# Mutating a nanobody against a Pseudomonas DNA helicase

A binder for this site has to meet two kinds of chemistry at once. An acidic loop offers charges and hydrogen bonding groups that water already satisfies, while the strands beside it expose methionine, tryptophan and other oily side chains. The site belongs to a DNA helicase from Pseudomonas sp. 8BK, and the sequence here may be just one domain of it.

Target sequence: MINMLDGVDEHEISGLGLVRVGDEVVHPKFGNGKVIKIQTPNEETTMINIEFSGYDSKWLIAEFANLTLQNSVQ

Starting nanobody: QVQLQESGGGLVQAGGSLRLSCAASGNTSRISLVGWYRQAPGKERELVASISRRGRTNYADSVKGRFTISRDNAKNTVYLQMNSLKPEDTAVYYCAALEYGPDYVPSSPEDLWKYWGQGTQVTVSS

Folding the sequences together gives this model.
Amino acid sequence: MINMLDGVDEHEISGLGLVRVGDEVVHPKFGNGKVIKIQTPNEETTMINIEFSGYDSKWLIAEFANLTLQNSVQ
Amino acid sequence: QVQLQESGGGLVQAGGSLRLSCAASGNTSRISLVGWYRQAPGKERELVASISRRGRTNYADSVKGRFTISRDNAKNTVYLQMNSLKPEDTAVYYCAALEYGPDYVPSSPEDLWKYWGQGTQVTVSS
């Protein structure tokens, strides 16, 4: 049983595709970042923690963050 | 800017039912998800059900098939119908709302849950 707050290693995110912990993304304001945690409190609402160069890590709602997936960890 | 008010808690015997309500007031246009959390004495707070803006629902395994979350958009109210209650469902139940905003990017995941009700006690006796 997966606790919805424990996080997942990957999740399909509407408008962005399959995103994995470790992937590189680009935010229009904060630039390049690395996904460090994904939480799924609802299957269509994804809380994502991203470490951006030059900033503390930030939590965003992925479906509204205008992220672009750059480098997927394979 | 948003206030959440829970109601419907109380004392009920095992096997019984309760319906919780979470009435929202203020500007709800940025609310992306409403969830019900519960916290039993000595335990961590857990998310038991959520409902999205489009009506998609999710449930914790411990309540699937017994609890139903629903929404009445005209009343800005989210409900949690709790059937077949067990003593282990005894907890304070909190309504919480997940808000998005262009500049709101907190460093802690719990801060994305920006609005919380005061809690309502549910006690299930054997």

All structures and binding effects described here come from computer prediction, with no laboratory measurement behind them. Residues are numbered sequentially along each chain, without an antibody numbering scheme, and CDR1, CDR2 and CDR3 are the nanobody's variable loops. Each trial makes one mutation in the template, the best design so far, and is compared with it.

## Trial 1: asparagine 58 to aspartate

Should asparagine 58 be changed to aspartate, recognition of the target is predicted to improve greatly. In CDR2, the asparagine hydrogen bonds to the target's Asn42 and the backbone of Glu43. Aspartate gives up the bond to Asn42 but reaches target Met1, packing against it and bonding to its backbone. Binder Leu47 also gains contact with target Ile2.

This hold on the start of the target chain seems to outweigh the costs: a negative charge near target Glu43, and the loss of that residue's salt bridge with binder Arg56. Asp58 joins the template.

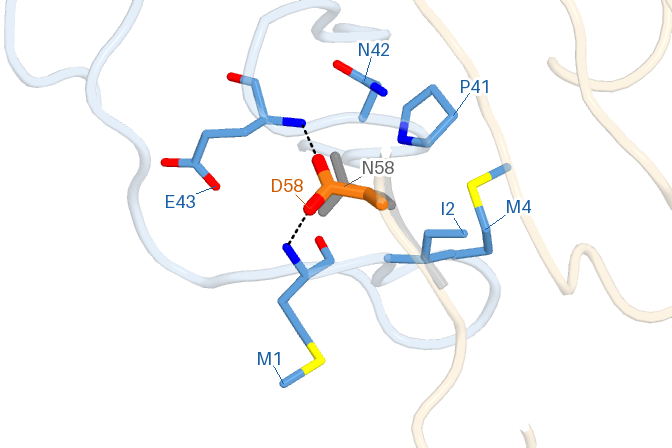
Asparagine 58 (gray, old) to aspartate (orange, new), with target residues including Met1, Asn42 and Glu43 in blue. Here and below, any dashes link polar atoms that lie close in one sampled model; a bond that most other predictions lack is treated as absent in the text.

## Trial 2: arginine 54 to lysine

The binder is altered from arginine 54 to lysine, and its predicted grip stays about as it was. In the current template this CDR2 arginine only grazes target Glu44, and lysine does the same. Trading one positive side chain for another at the fringe appears to matter little, and Arg54 stays.

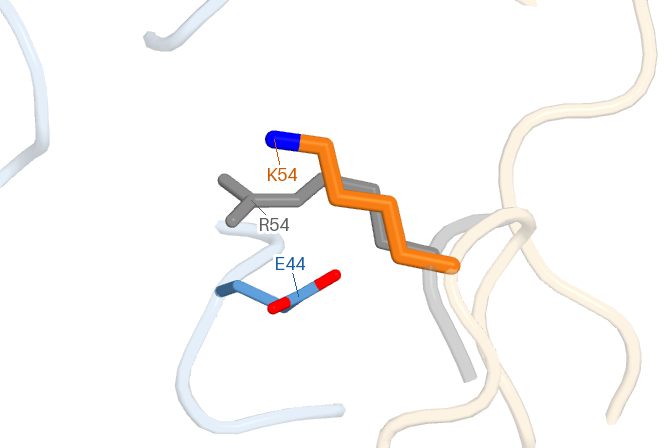
Arginine 54 to lysine, beside target Glu44.

## Trial 3: proline 106 to glycine

I'd call proline 106 to glycine a predicted winner for binding. Either residue at this CDR3 position makes a backbone hydrogen bond with the backbone of target Trp59. Nearby, binder Leu112 gains contact with target Leu60, while binder Trp113 leaves target Pro41. Proline's ring restricts the backbone, so glycine may let the loop settle more comfortably against the target strand. Gly106 is carried forward.

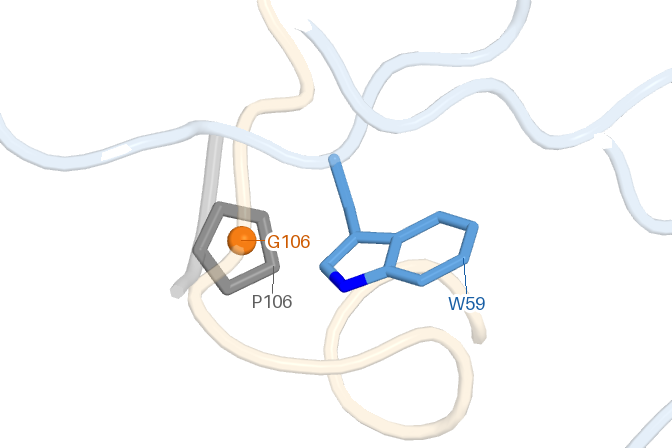
Proline 106 to glycine, beside target Trp59.

## Trial 4: proline 109 to tyrosine

My expectation is that proline 109 to tyrosine weakens binding severely. The CDR3 proline rests on target Trp59. Tyrosine keeps that contact and adds the target's Gln39 and Met47, but binder Leu112 loses target Ile61. The larger ring, or the loss of proline's stiffness, may shift the loop, so that one residue touches more while the whole fits less well. The template keeps Pro109.

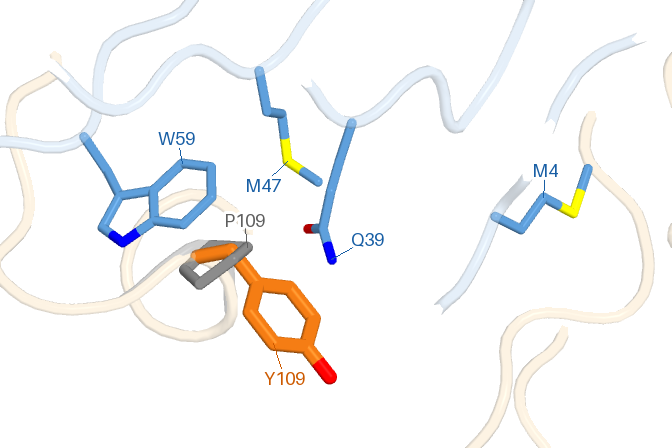
Proline 109 to tyrosine, with target Gln39, Met47 and Trp59.

## Trial 5: aspartate 58 to isoleucine

Should aspartate 58 become isoleucine, modelled recognition deteriorates. Isoleucine lies against the target's Met4 and Asn42, but its side chain cannot reproduce aspartate's hydrogen bonds to the Met1 and Glu43 backbones. The backbone bond between binder Tyr59 and target Ile2 goes too. Binder Arg54 and Arg56 gain salt bridges to the acidic loop, apparently without making up the difference, and Asp58 stays.

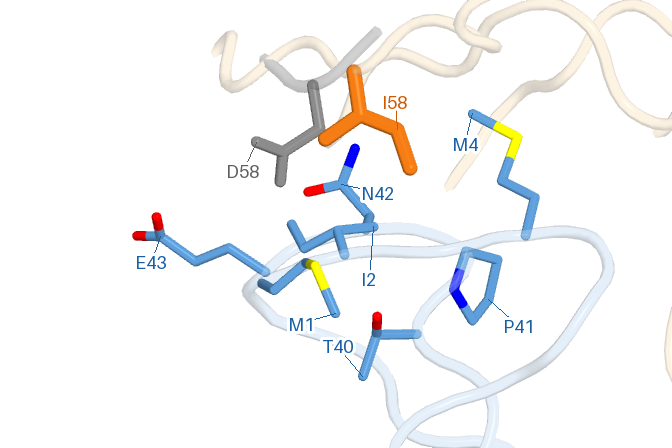
Aspartate 58 to isoleucine, with target Met1, Ile2, Met4, Asn42 and Glu43.

## Trial 6: arginine 56 to tyrosine

Changing arginine 56 to tyrosine leaves the computed grip much the same. Both CDR2 residues lie against the target's Glu43 and Glu44 and use their own backbone to hydrogen bond with its Asn42. Those contacts do not require a positive charge, which may explain the tolerance. Binder Arg54 picks up a salt bridge to target Glu44, but with no clear overall gain the template retains Arg56.

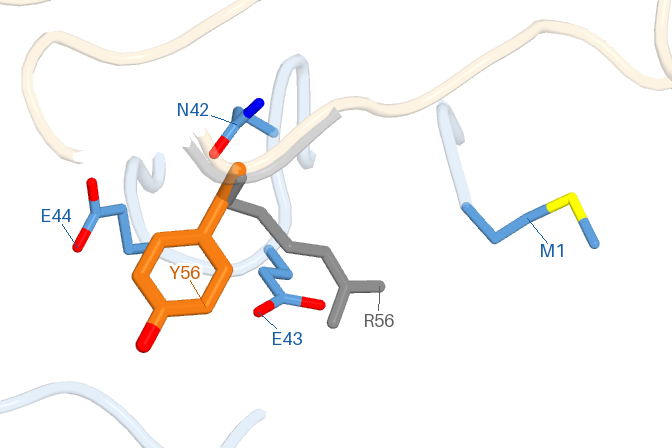
Arginine 56 to tyrosine, with target Asn42, Glu43 and Glu44.

## Trial 7: serine 50 to isoleucine

I'd call serine 50 to isoleucine a heavy loser for predicted binding. This small CDR2 serine hydrogen bonds to the target's Asn42 and the backbone of Pro41. Isoleucine touches both, along with target Ile2, but bonds to neither. The binder's Leu33 and Leu47 also lose contacts on that loop. Extra bulk probably crowds a snug polar spot while leaving its hydrogen bonding groups unpaired, and the mutation is dropped.

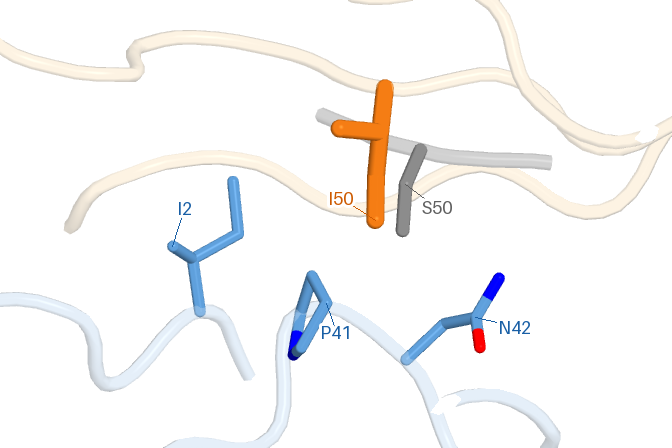
Serine 50 to isoleucine, with target Ile2, Pro41 and Asn42.

## Trial 8: leucine 112 to tyrosine

My guess, from the prediction, is that leucine 112 to tyrosine weakens binding greatly. The CDR3 leucine sits on the target's hydrophobic patch of Met47, Trp59, Leu60 and Ile61. Tyrosine reaches the same residues and even adds a hydrogen bond to the Trp59 backbone, though binder Ser32 comes away from target Phe64. The contacts hardly explain so large a loss; perhaps the patch is particular about shape. Leu112 stays.

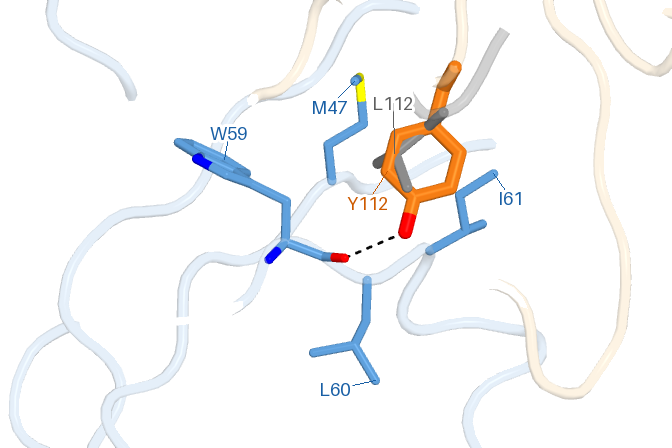
Leucine 112 to tyrosine, with target Met47, Trp59, Leu60 and Ile61.

## Trial 9: aspartate 58 to tyrosine

If aspartate 58 is changed to tyrosine, recognition is expected to deteriorate. The ring settles against the target's Leu5 and Pro41, abandoning the hydrogen bonds to the Met1 and Glu43 backbones. Binder Leu47 and Tyr59 both lose hold of target Ile2. As with isoleucine here, the binder's Arg54 and Arg56 gain salt bridges that seem a poor trade for the attachment around Met1. The template keeps Asp58.

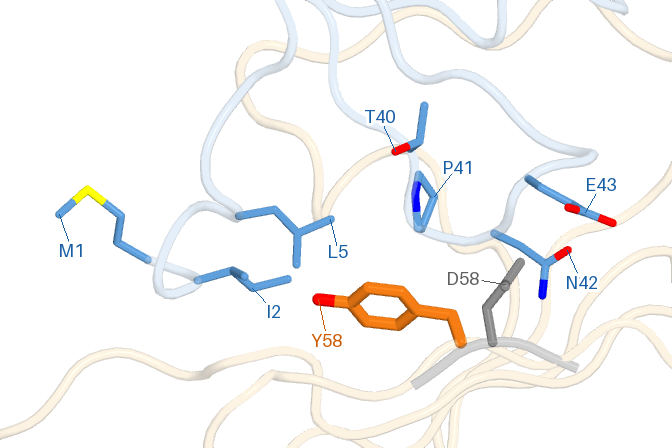
Aspartate 58 to tyrosine, with target Met1, Ile2, Leu5, Pro41 and Glu43.

## Trial 10: leucine 112 to isoleucine

The binder is altered from leucine 112 to isoleucine, and its modelled grip loosens. Isoleucine still meets the target's Met47, Trp59 and Ile61 but misses Leu60, and binder Leu98 loses target Met47. The two side chains are alike in size and oiliness but branch at different carbons. Together with the tyrosine result, this suggests that the patch favors leucine's shape, and the leucine remains.

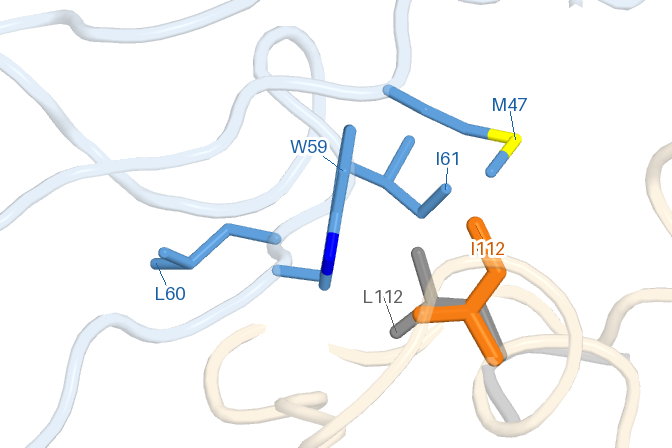
Leucine 112 to isoleucine, with target Met47, Trp59, Leu60 and Ile61.

## Trial 11: leucine 33 to tryptophan

I'd call leucine 33 to tryptophan a predicted loser for binding. From CDR1, leucine nestles against the target's Pro41, Asn42 and Thr45. Tryptophan instead lies along Asn42, Glu43 and Glu44, hydrogen bonding to the last. Meanwhile binder Ser50 loses its bond to target Asn42, and binder Ser52 its bond to target Glu44. The big ring seems to gain at its neighbors' expense and is not kept.

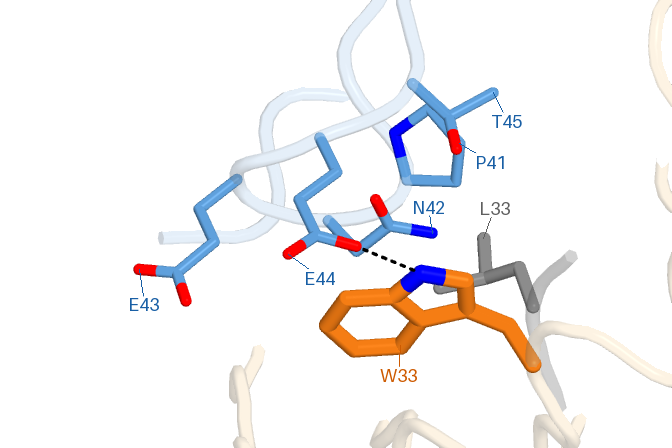
Leucine 33 to tryptophan, with the target loop from Pro41 to Thr45.

## Trial 12: serine 108 to isoleucine

I expect serine 108 to isoleucine to weaken binding sharply. The CDR3 serine only brushes target Trp59, yet the mutant cannot be placed reliably on the target, so there are no new contacts to interpret. A branched side chain might disturb the loop's conformation, but that is speculation. Ser108 stays.

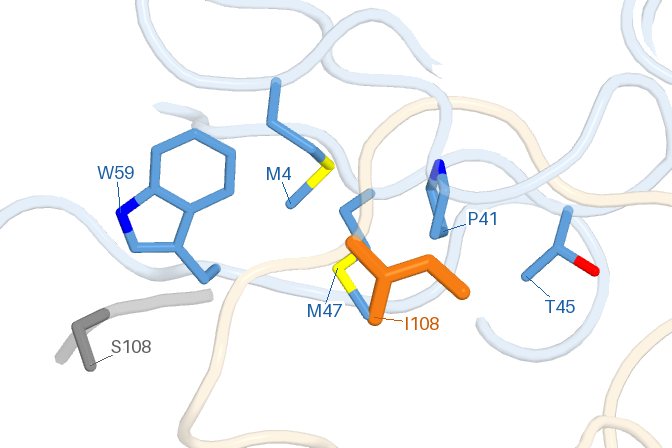
Serine 108 to isoleucine, overlaid on the template's pose, with target Pro41, Met47 and Trp59.

## Trial 13: isoleucine 51 to tyrosine

Should isoleucine 51 be mutated to tyrosine, predicted recognition declines. Neither residue at this CDR2 position does more than skim target Asn42, so the effect looks indirect. Binder Asp58 loses target Met1, and binder Tyr59 loses its backbone bond to target Ile2. New packing by other binder residues against the target's Met4 and Leu5 apparently cannot compensate, and Ile51 remains.

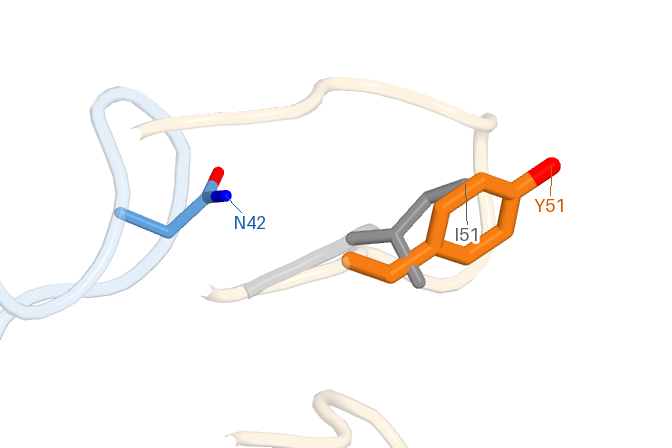
Isoleucine 51 to tyrosine, near target Asn42.

## Trial 14: tyrosine 100 to phenylalanine

Changing tyrosine 100 to phenylalanine loosens the predicted grip. Both CDR3 rings rest against target Phe64, and the only other contact change is that binder Pro109 gains target Gln39. The hydroxyl seems to matter, but the contacts do not show why. The template keeps Tyr100.

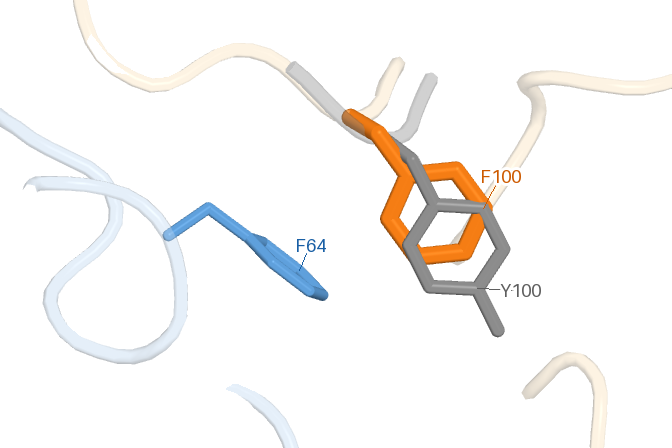
Tyrosine 100 to phenylalanine, beside target Phe64.

## Trial 15: leucine 33 to histidine

I'd call leucine 33 to histidine a big loser for modelled binding. Histidine hydrogen bonds to the target's Asn42 and Thr45, but gives up leucine's packing against Pro41 and Thr45. Binder Ser32 also leaves target Phe64. Tryptophan lost the same packing, which suggests that a close nonpolar fit is worth more here than added hydrogen bonds. Leu33 stays.

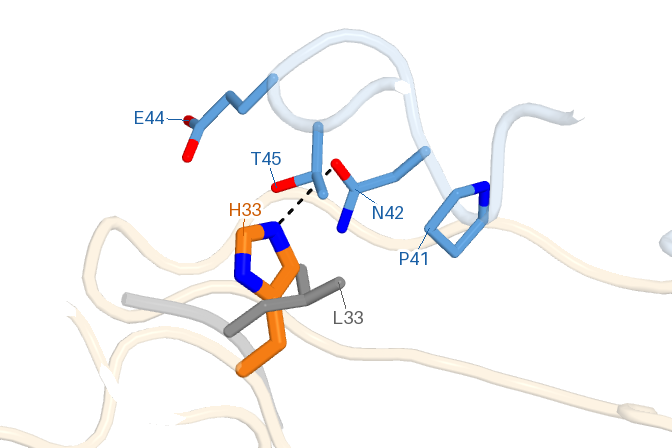
Leucine 33 to histidine, with target Pro41, Asn42, Glu44 and Thr45.

## Trial 16: tryptophan 113 to methionine

My prediction is that tryptophan 113 to methionine weakens binding drastically. In the template, this CDR3 tryptophan presses against target Met47. Methionine scarcely reaches it, and binder Ser32 again loses target Phe64. A thin, flexible side chain probably cannot fill the space of a broad ring, which may also brace the loop. Trp113 is retained.

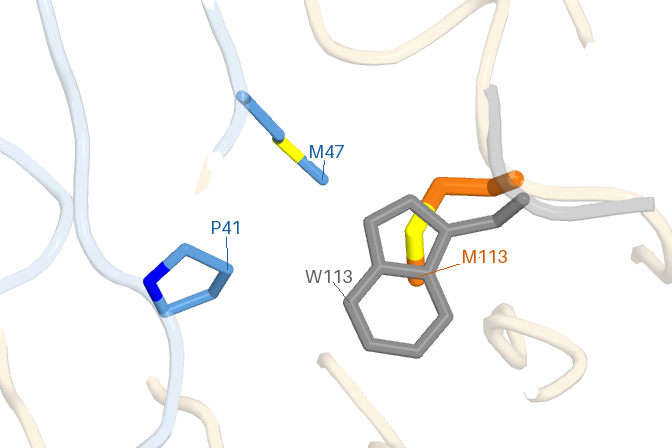
Tryptophan 113 to methionine, with target Pro41 and Met47.

## Trial 17: tyrosine 104 to tryptophan

Should tyrosine 104 become tryptophan, recognition is predicted to continue essentially unaltered. Either CDR3 ring makes only glancing contact with the target's Trp59, Leu60 and Ile61, so the added bulk seems to have little to engage or obstruct. The template keeps Tyr104.

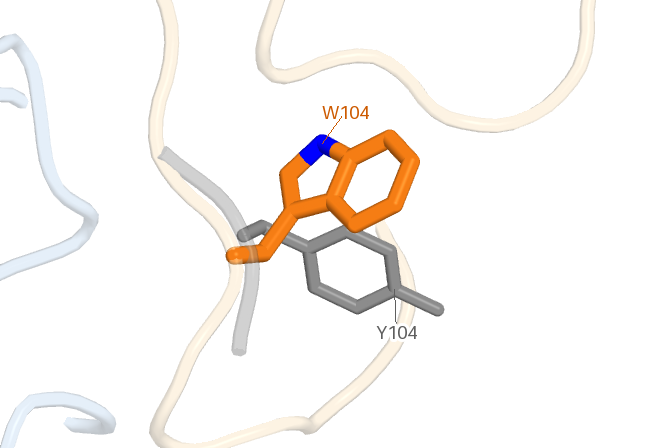
Tyrosine 104 to tryptophan, with no target residue near enough to draw.

## Trial 18: leucine 98 to isoleucine

The binder is altered from leucine 98 to isoleucine, and its computed grip tightens. The CDR3 leucine touches the target's Met47 and Ile61. Isoleucine keeps only Ile61, but binder Trp113 regains target Pro41 while still covering Met47. Moving the branch point may give that tryptophan room to sit better. Ile98 joins the template.

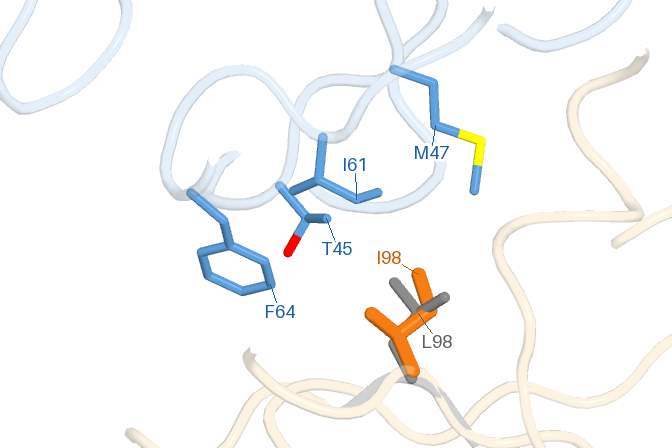
Leucine 98 to isoleucine, with target Thr45, Met47, Ile61 and Phe64.

## The design with Asp58, Ile98 and Gly106

The best design in the series combines asparagine 58 to aspartate, proline 106 to glycine and leucine 98 to isoleucine. It is predicted to bind far better than the starting nanobody, and its interface is modelled with confidence.

Final sequence: QVQLQESGGGLVQAGGSLRLSCAASGNTSRISLVGWYRQAPGKERELVASISRRGRTDYADSVKGRFTISRDNAKNTVYLQMNSLKPEDTAVYYCAAIEYGPDYVGSSPEDLWKYWGQGTQVTVSS

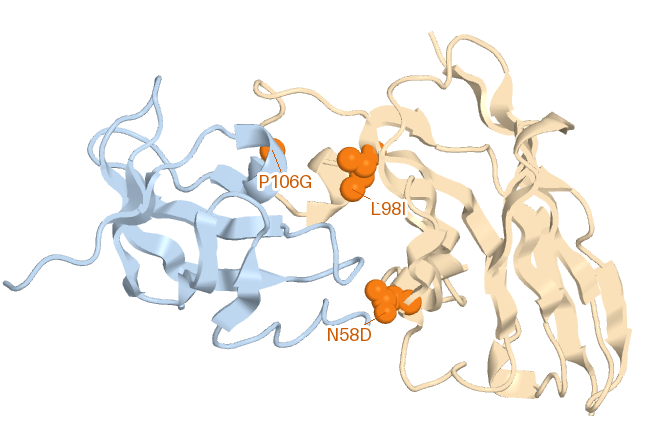
The whole final complex, with the target pale blue, the binder pale orange and the side chains that differ from the start as orange spheres.

## What this target wants from a binder

On the polar side, the predictions favor short, well-placed hydrogen bonding groups. Binder Ser50 engages the target's Pro41 and Asn42, while binder Asp58 links the backbones of target Met1 and Glu43, next to a backbone pairing between binder Tyr59 and target Ile2. Binder Leu33 supplies nonpolar packing against the acidic loop. Salt bridges seem secondary, since they appear in several variants that fare worse.

On the hydrophobic side, the predictions favor specific shapes in CDR3. Binder Leu112 spans the target's Met47, Trp59, Leu60 and Ile61, with binder Pro109 on Trp59 and binder Ile98 on Ile61. The broad ring of binder Trp113 covers target Pro41 and Met47, and binder Tyr100, best with its hydroxyl, meets target Phe64. Glycine is preferred to proline at binder position 106, where the backbone makes the bond.

Binder positions 54, 56 and 104 tolerate the replacements tried. The predictions argue against hydrophobic substitutes at 50 and 58, aromatic rings at 33, 109 and 112, and added bulk at 51 and 108, even though those last two hardly meet the target. They tend to favor a side chain that preserves its neighbors' fit over one that simply touches more of the target.